# Shaping a nanobody against a DUF2249 protein

The target is a DUF2249 domain-containing protein from Carboxydocella. Its binding site combines an acidic helix, a neighboring strand and nearby loops.

Target sequence: MSDWQVDLRNLHGQKKVERVKEVVSQVGPVDTLNIVFDRVDPVFTDEVVDILEENGFAWQPKGSEEGYYIQARRLH

Starting nanobody (VHH): QVQLQESGGGLVQAGGSLRLSCAASGNLTNILLTGWYRQAPGKEREFVAGIFGTGFTVYADSVKGRFTISRDNAKNTVYLQMNSLKPEDTAVYYCAVFKRNLGRDRKLLDYWGQGTQVTVSS

The target's helix presents nonpolar Pro42 and Val43, followed by acidic Asp46, Asp50 and Glu53, while the strand presents Trp59 and Pro61. Numbering runs sequentially along each chain, without an antibody scheme. All structures and effects on binding described here are computed, and none has been checked by experiment.

Each variant carries substitutions in the nanobody and is compared with the parent sequence, the best design up to that point.

## CDR1 and CDR2 against the helix and strand

The first variant changes Leu32 to Ser and Phe52 to Leu. Leu32, in CDR1, rests against the target's Thr45, Asp46 and Trp59, while Phe52, in CDR2, covers its Pro61 and Tyr68. The result is a large predicted loss, with no reliable placement of the nanobody. Both substitutions shrink nonpolar side chains, and either could loosen the packing.

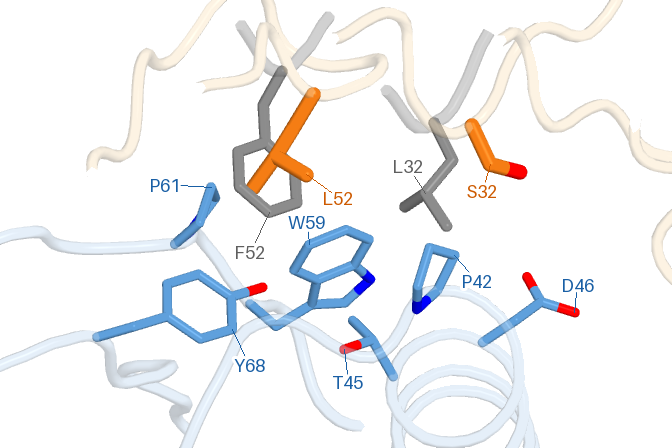
Leu32 to Ser and Phe52 to Leu near target Asp46, Trp59, Pro61 and Tyr68, with old side chains gray, new ones orange and target residues blue. Throughout, dashed lines are the polar contacts of just the one model drawn; only those that persist from model to model count as bonds in the text.

Next, Phe52 to Glu is paired with Phe56 to Pro, replacing rings that share the target's Pro61; Phe56 also lies along its Lys62 and Gly63. The pair is predicted to destabilize the complex severely, leaving its geometry uncertain. A buried charge or a proline-distorted loop could be responsible.

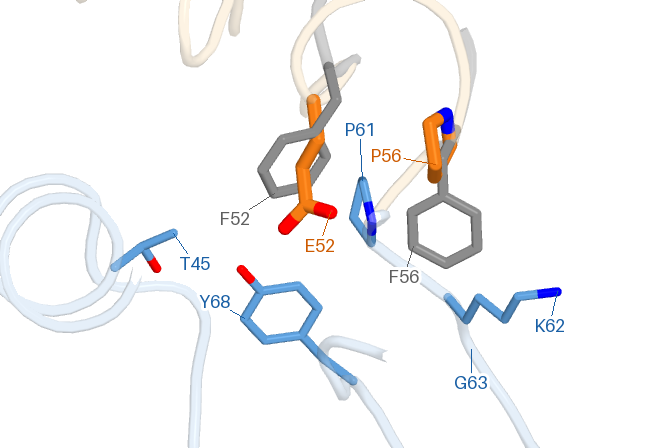
Phe52 to Glu and Phe56 to Pro near target Pro61, Lys62, Gly63 and Tyr68.

Leu32 to Phe enlarges the residue touching target Thr45, Asp46 and Trp59. It brings a predicted loss. The ring keeps those partners and reaches target Val49, but binder Arg106 loses its salt bridge to target Asp50. Extra bulk may therefore disturb contacts elsewhere.

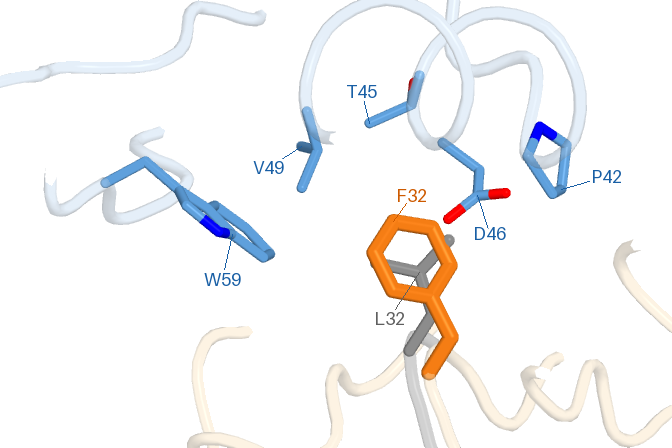
Leu32 to Phe among target Thr45, Asp46, Val49 and Trp59.

Phe52 to Leu returns alongside Phe98 to Lys, removing the ring on target Pro61 and Tyr68 and a CDR3 ring on target Pro42. The predicted loss is large, and no dependable binding mode emerges. Lysine is probably a poor partner for proline's nonpolar ring, though its effect cannot be separated from leucine's.

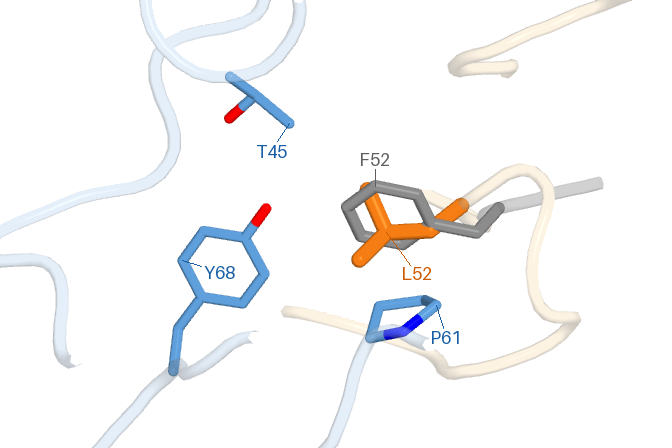
Phe52 to Leu beside target Thr45, Pro61 and Tyr68.

## CDR3 and its neighboring loops

Leu102 to Tyr alters a CDR3 residue with no consistent target contact. This yields a predicted gain, and the variant becomes the parent sequence. Tyrosine only grazes target Glu53, so the contacts do not explain the improvement.

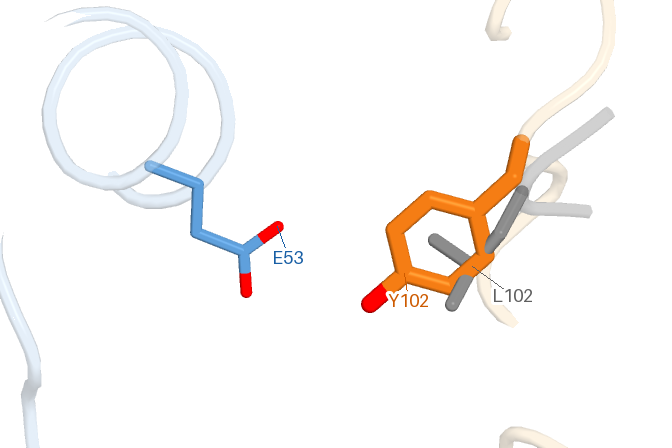
Leu102 to Tyr near target Glu53.

Asp110 to Glu lengthens another side chain without a regular target partner. Predicted binding is essentially unchanged, and the substitution is not kept. Glutamate preserves the charge and merely brushes target Val43, which may be why it matters little.

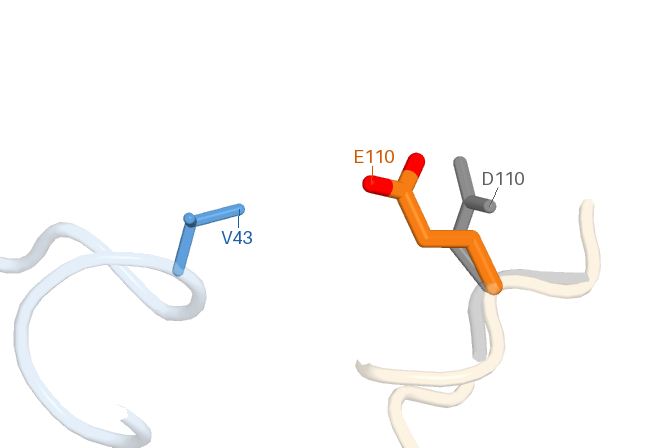
Asp110 to Glu near target Val43.

Leu33 to Ala and Leu108 to Tyr both replace residues lying on target Pro42, with Leu108 also meeting target Val43 and Asp46. A large predicted loss follows, and the nanobody has no well-defined position. Disrupted nonpolar packing around that proline is a plausible cause.

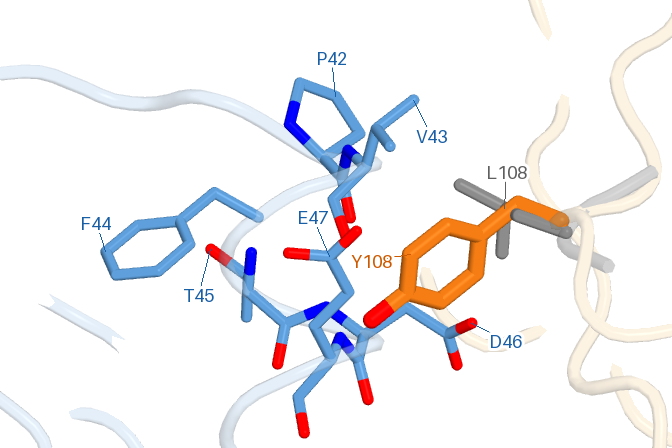
Leu108 to Tyr beside target Pro42, Val43 and Asp46.

Phe56 to Leu comes with Tyr102 to Arg. The phenylalanine lies along target Pro61, Lys62 and Gly63, and the tyrosine skims target Glu53. The prediction is about level, so the parent sequence stays. Both replacements retain those contacts, suggesting that neither ring is essential. Meanwhile, binder Leu32 trades target Trp59 for Pro42, and binder Thr54 reaches target Pro61.

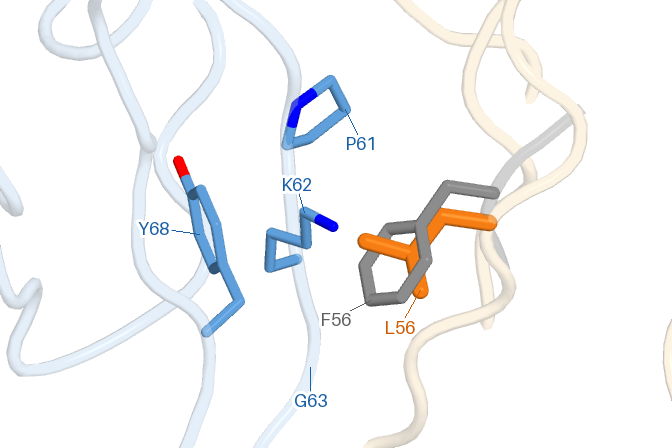
Phe56 to Leu along target Pro61, Lys62 and Gly63.

Phe98 to Met and Arg100 to Tyr come next. Phe98 touches target Pro42, while Arg100 leans on target Val49 and forms salt bridges with its Asp46, Asp50 and Glu53. This variant is predicted to destabilize the complex greatly. The nanobody docks differently, with Met98 on target Val40 and Pro42, and Tyr100 on target Trp59 and Pro61. Removing the positive charge probably releases an anchor on the acidic helix, although methionine may contribute.

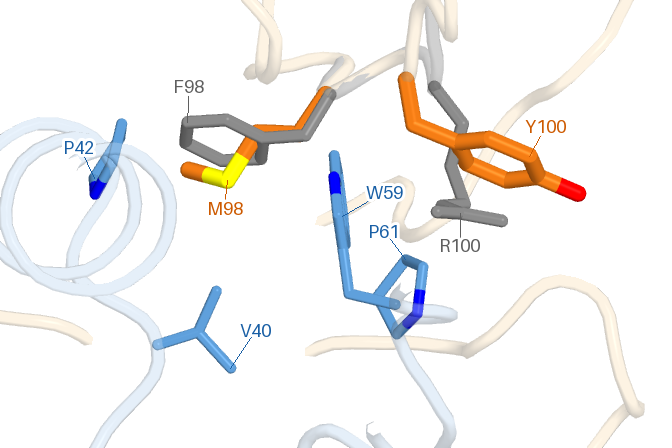
Arg100 to Tyr and Phe98 to Met with target Val40, Pro42, Trp59 and Pro61.

Phe56 to Asn is combined with Leu108 to Tyr, changing the ring along target Pro61 to Gly63 and the leucine on target Pro42, Val43 and Asp46. Together they are predicted to stabilize the complex, and both enter the parent sequence. Asn56 keeps only target Pro61, and Tyr108 has no persistent contact. However, the nanobody shifts: its Leu32 reaches target Pro42, and its Asn101 and Gly103 form backbone hydrogen bonds to target Asp46 and Asp50, respectively. These additions may outweigh the lost packing.

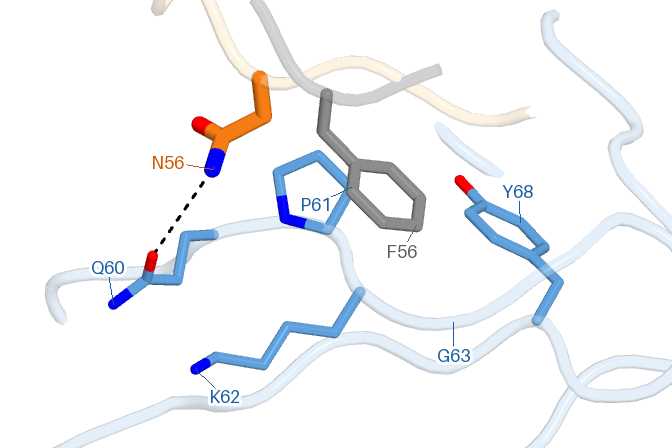
Phe56 to Asn near target Pro61, Lys62 and Gly63.

## Contacts around the target's prolines and acidic helix

Leu33 to Ala now accompanies Tyr59 to Ala. Leu33 covers target Pro42, and binder Tyr59 shares a backbone-to-backbone hydrogen bond with target Glu65. The outcome is a large predicted loss without a trustworthy docked structure. Alanine can still make backbone bonds, and both variants containing Ala33 fare badly, so suspicion falls on shortening Leu33, though that change is never isolated.

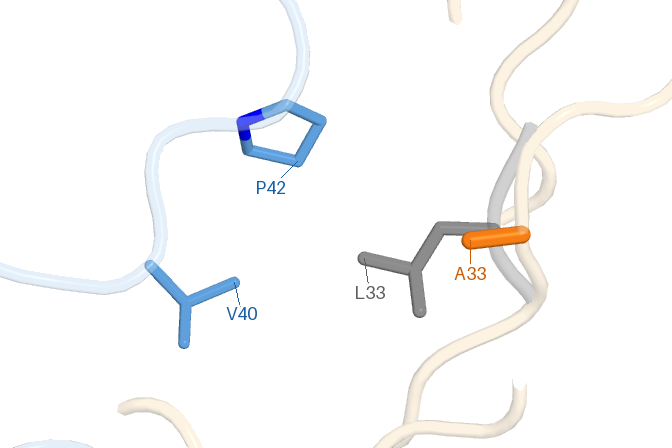
Leu33 to Ala beside target Val40 and Pro42.

Phe52 to Tyr adds a hydroxyl to the ring on target Pro61 and Tyr68, while Arg100 to Trp replaces the partner of target Asp46, Asp50 and Glu53. Predicted stability falls sharply, and the binding geometry is unresolved. Tryptophan's inability to form salt bridges is a likely reason, and the hydroxyl may also be hard to bury.

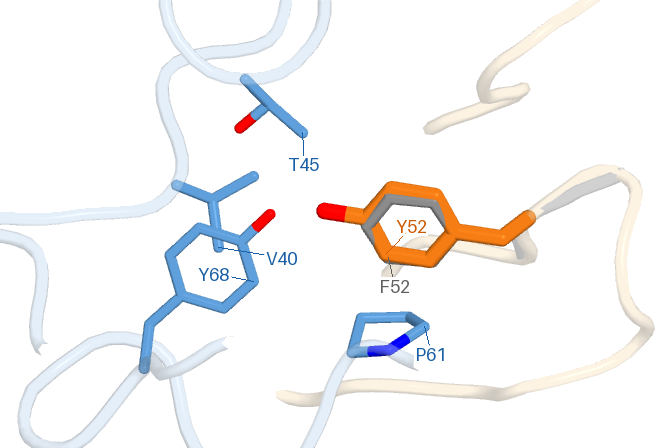
Phe52 to Tyr among target Val40, Thr45, Pro61 and Tyr68.

Leu33 to Trp and Arg100 to Lys alter the contacts with target Pro42 and the same acidic cluster. A loss is predicted. Trp33 spans target Val40 and Pro42, and Lys100 bridges target Asp46 and Asp50 but misses Glu53 and Val49. Some packing appears elsewhere, yet binder Leu32 leaves target Thr45 and Trp59, and binder Phe52 leaves target Tyr68. Lysine may not match arginine's broad charged group, or tryptophan may displace its neighbors.

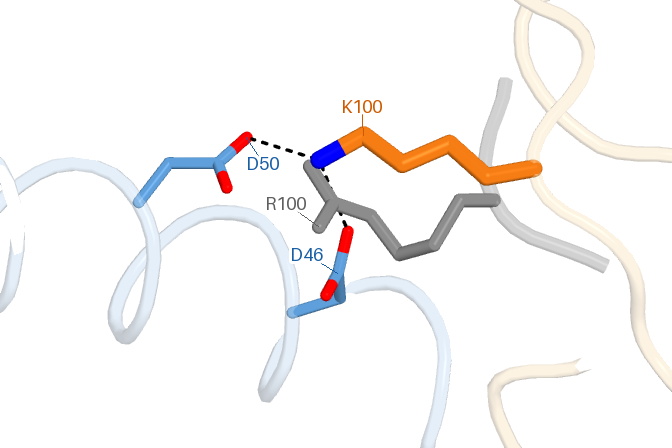
Arg100 to Lys facing target Asp46 and Asp50.

## CDR2 along the strand, and the flanks of CDR3

Thr54 to Gln changes a residue resting on target Trp59, and Lys99 to Phe changes one with no lasting target contact. The pair gives a predicted gain and is carried forward. Gln54 keeps the packing and adds a hydrogen bond to that tryptophan's backbone, while Phe99 only brushes target Asp46. Glutamine's longer reach is an appealing explanation, but either substitution could contribute.

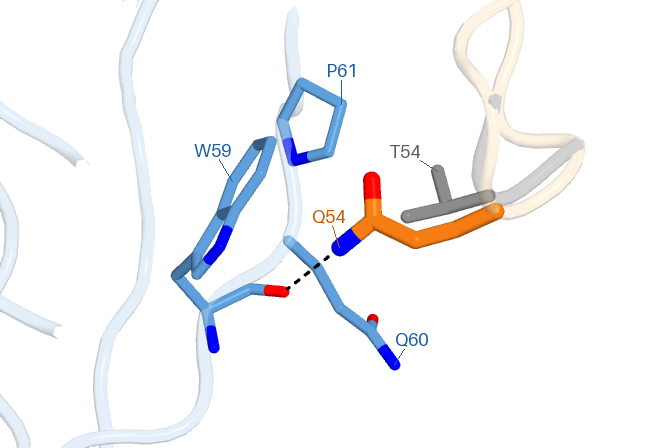
Thr54 to Gln beside target Trp59, Gln60 and Pro61.

In the following variant, Phe52 to Gly joins Phe98 to Leu. Phe52 now touches target Trp59, Pro61 and Tyr68, and Phe98 still meets target Pro42. The changes are predicted to destabilize the complex strongly, with no credible arrangement of the partners. Glycine probably leaves a cavity, and leucine may cover the proline less well.

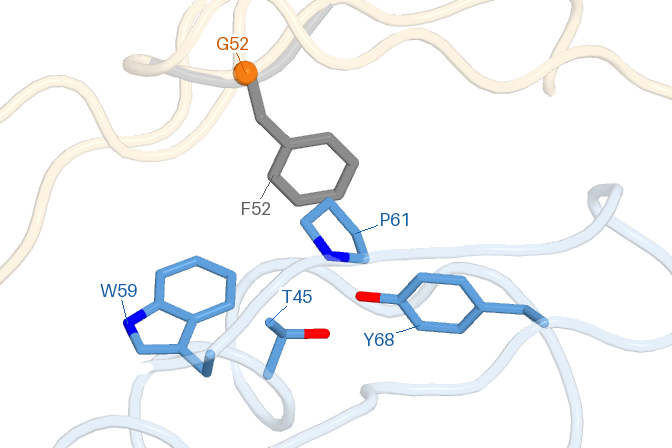
Phe52 to Gly near target Trp59, Pro61 and Tyr68.

Thr57 to Lys is tried with Asp110 to Glu. The threonine grazes target Gly63, and the aspartate has no steady partner on the target. Predicted stability hardly moves, and neither is kept. Lys57 and Glu110 only skim target Gly63 and Val43, respectively, probably too lightly to matter.

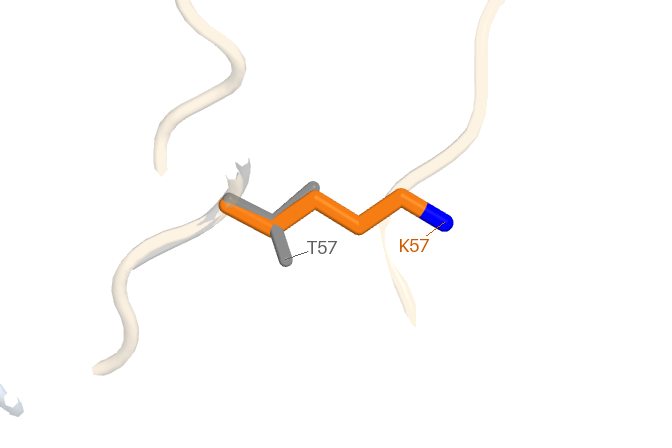
Thr57 to Lys, with no target residue close enough to draw.

Thr57 to Lys, at the fringe of target Gly63, is next paired with Leu109 to Pro, where leucine makes no sustained target contact. The prediction is again neutral, leaving the parent sequence in place. Lysine keeps the glancing contact and proline gains none, consistent with peripheral positions.

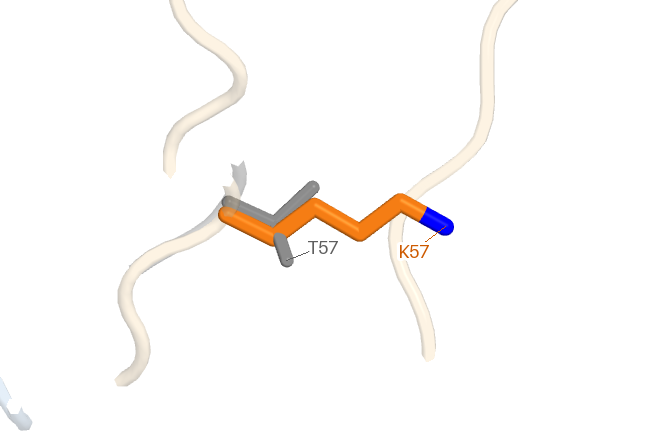
Thr57 to Lys, shown without any nearby target residue.

Thr57 to Lys alone isolates the change at that light contact with target Gly63. No appreciable gain or loss is predicted, and threonine stays. Lysine still just brushes the glycine, apparently finding no partner for its charge.

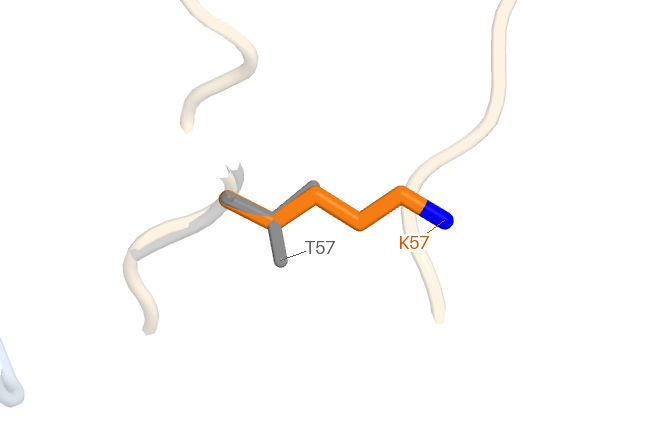
Thr57 to Lys, with the target outside drawing range.

Asp105 to Gly removes a CDR3 side chain that does not regularly touch the target. Predicted binding stays about the same, and the parent sequence is retained. Glycine makes no stable contact either, suggesting little role in recognition.

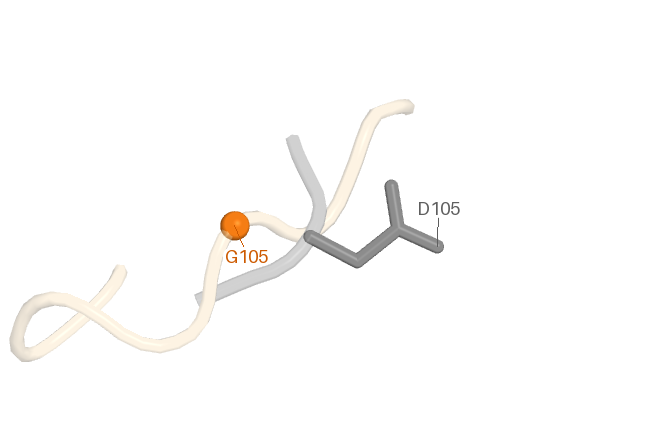
Asp105 to Gly, with no target residue near enough to show.

## The interface as a whole

The best design carries Thr54 to Gln, Phe56 to Asn, Lys99 to Phe, Leu102 to Tyr and Leu108 to Tyr, for a large predicted gain over the start and a confidently modeled interface.

Final sequence: QVQLQESGGGLVQAGGSLRLSCAASGNLTNILLTGWYRQAPGKEREFVAGIFGQGNTVYADSVKGRFTISRDNAKNTVYLQMNSLKPEDTAVYYCAVFFRNYGRDRKYLDYWGQGTQVTVSS

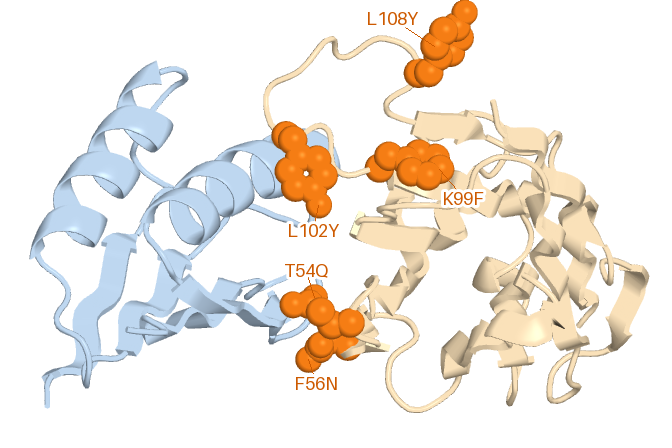
The final complex, with the target pale blue, the binder pale orange and side chains that differ from the start as orange spheres.

The predictions favor nonpolar cover for the target's prolines: binder Leu33 and Phe98 on target Pro42, and binder Phe52 across target Trp59, Pro61 and Tyr68. Binder Leu32 links the helix and strand, where leucine does better than phenylalanine. The acidic helix favors arginine at binder position 100, reaching target Asp46, Asp50 and Glu53. Most of these preferences are inferred from paired substitutions.

Around this core, the predictions favor hydrogen bonds, from binder Gln54 to the target's strand and from the CDR3 backbone to its helix. Binder position 56 can be smaller or polar, tyrosine is preferred over leucine at 102, and the changes tried at 57, 105, 109 and 110 make little difference. The changes to avoid are those that accompany predicted losses: shrinking or enlarging the binder's Leu32 and Leu33, replacing its Phe52 or Phe98, and exchanging its Arg100 for an aromatic residue or even lysine.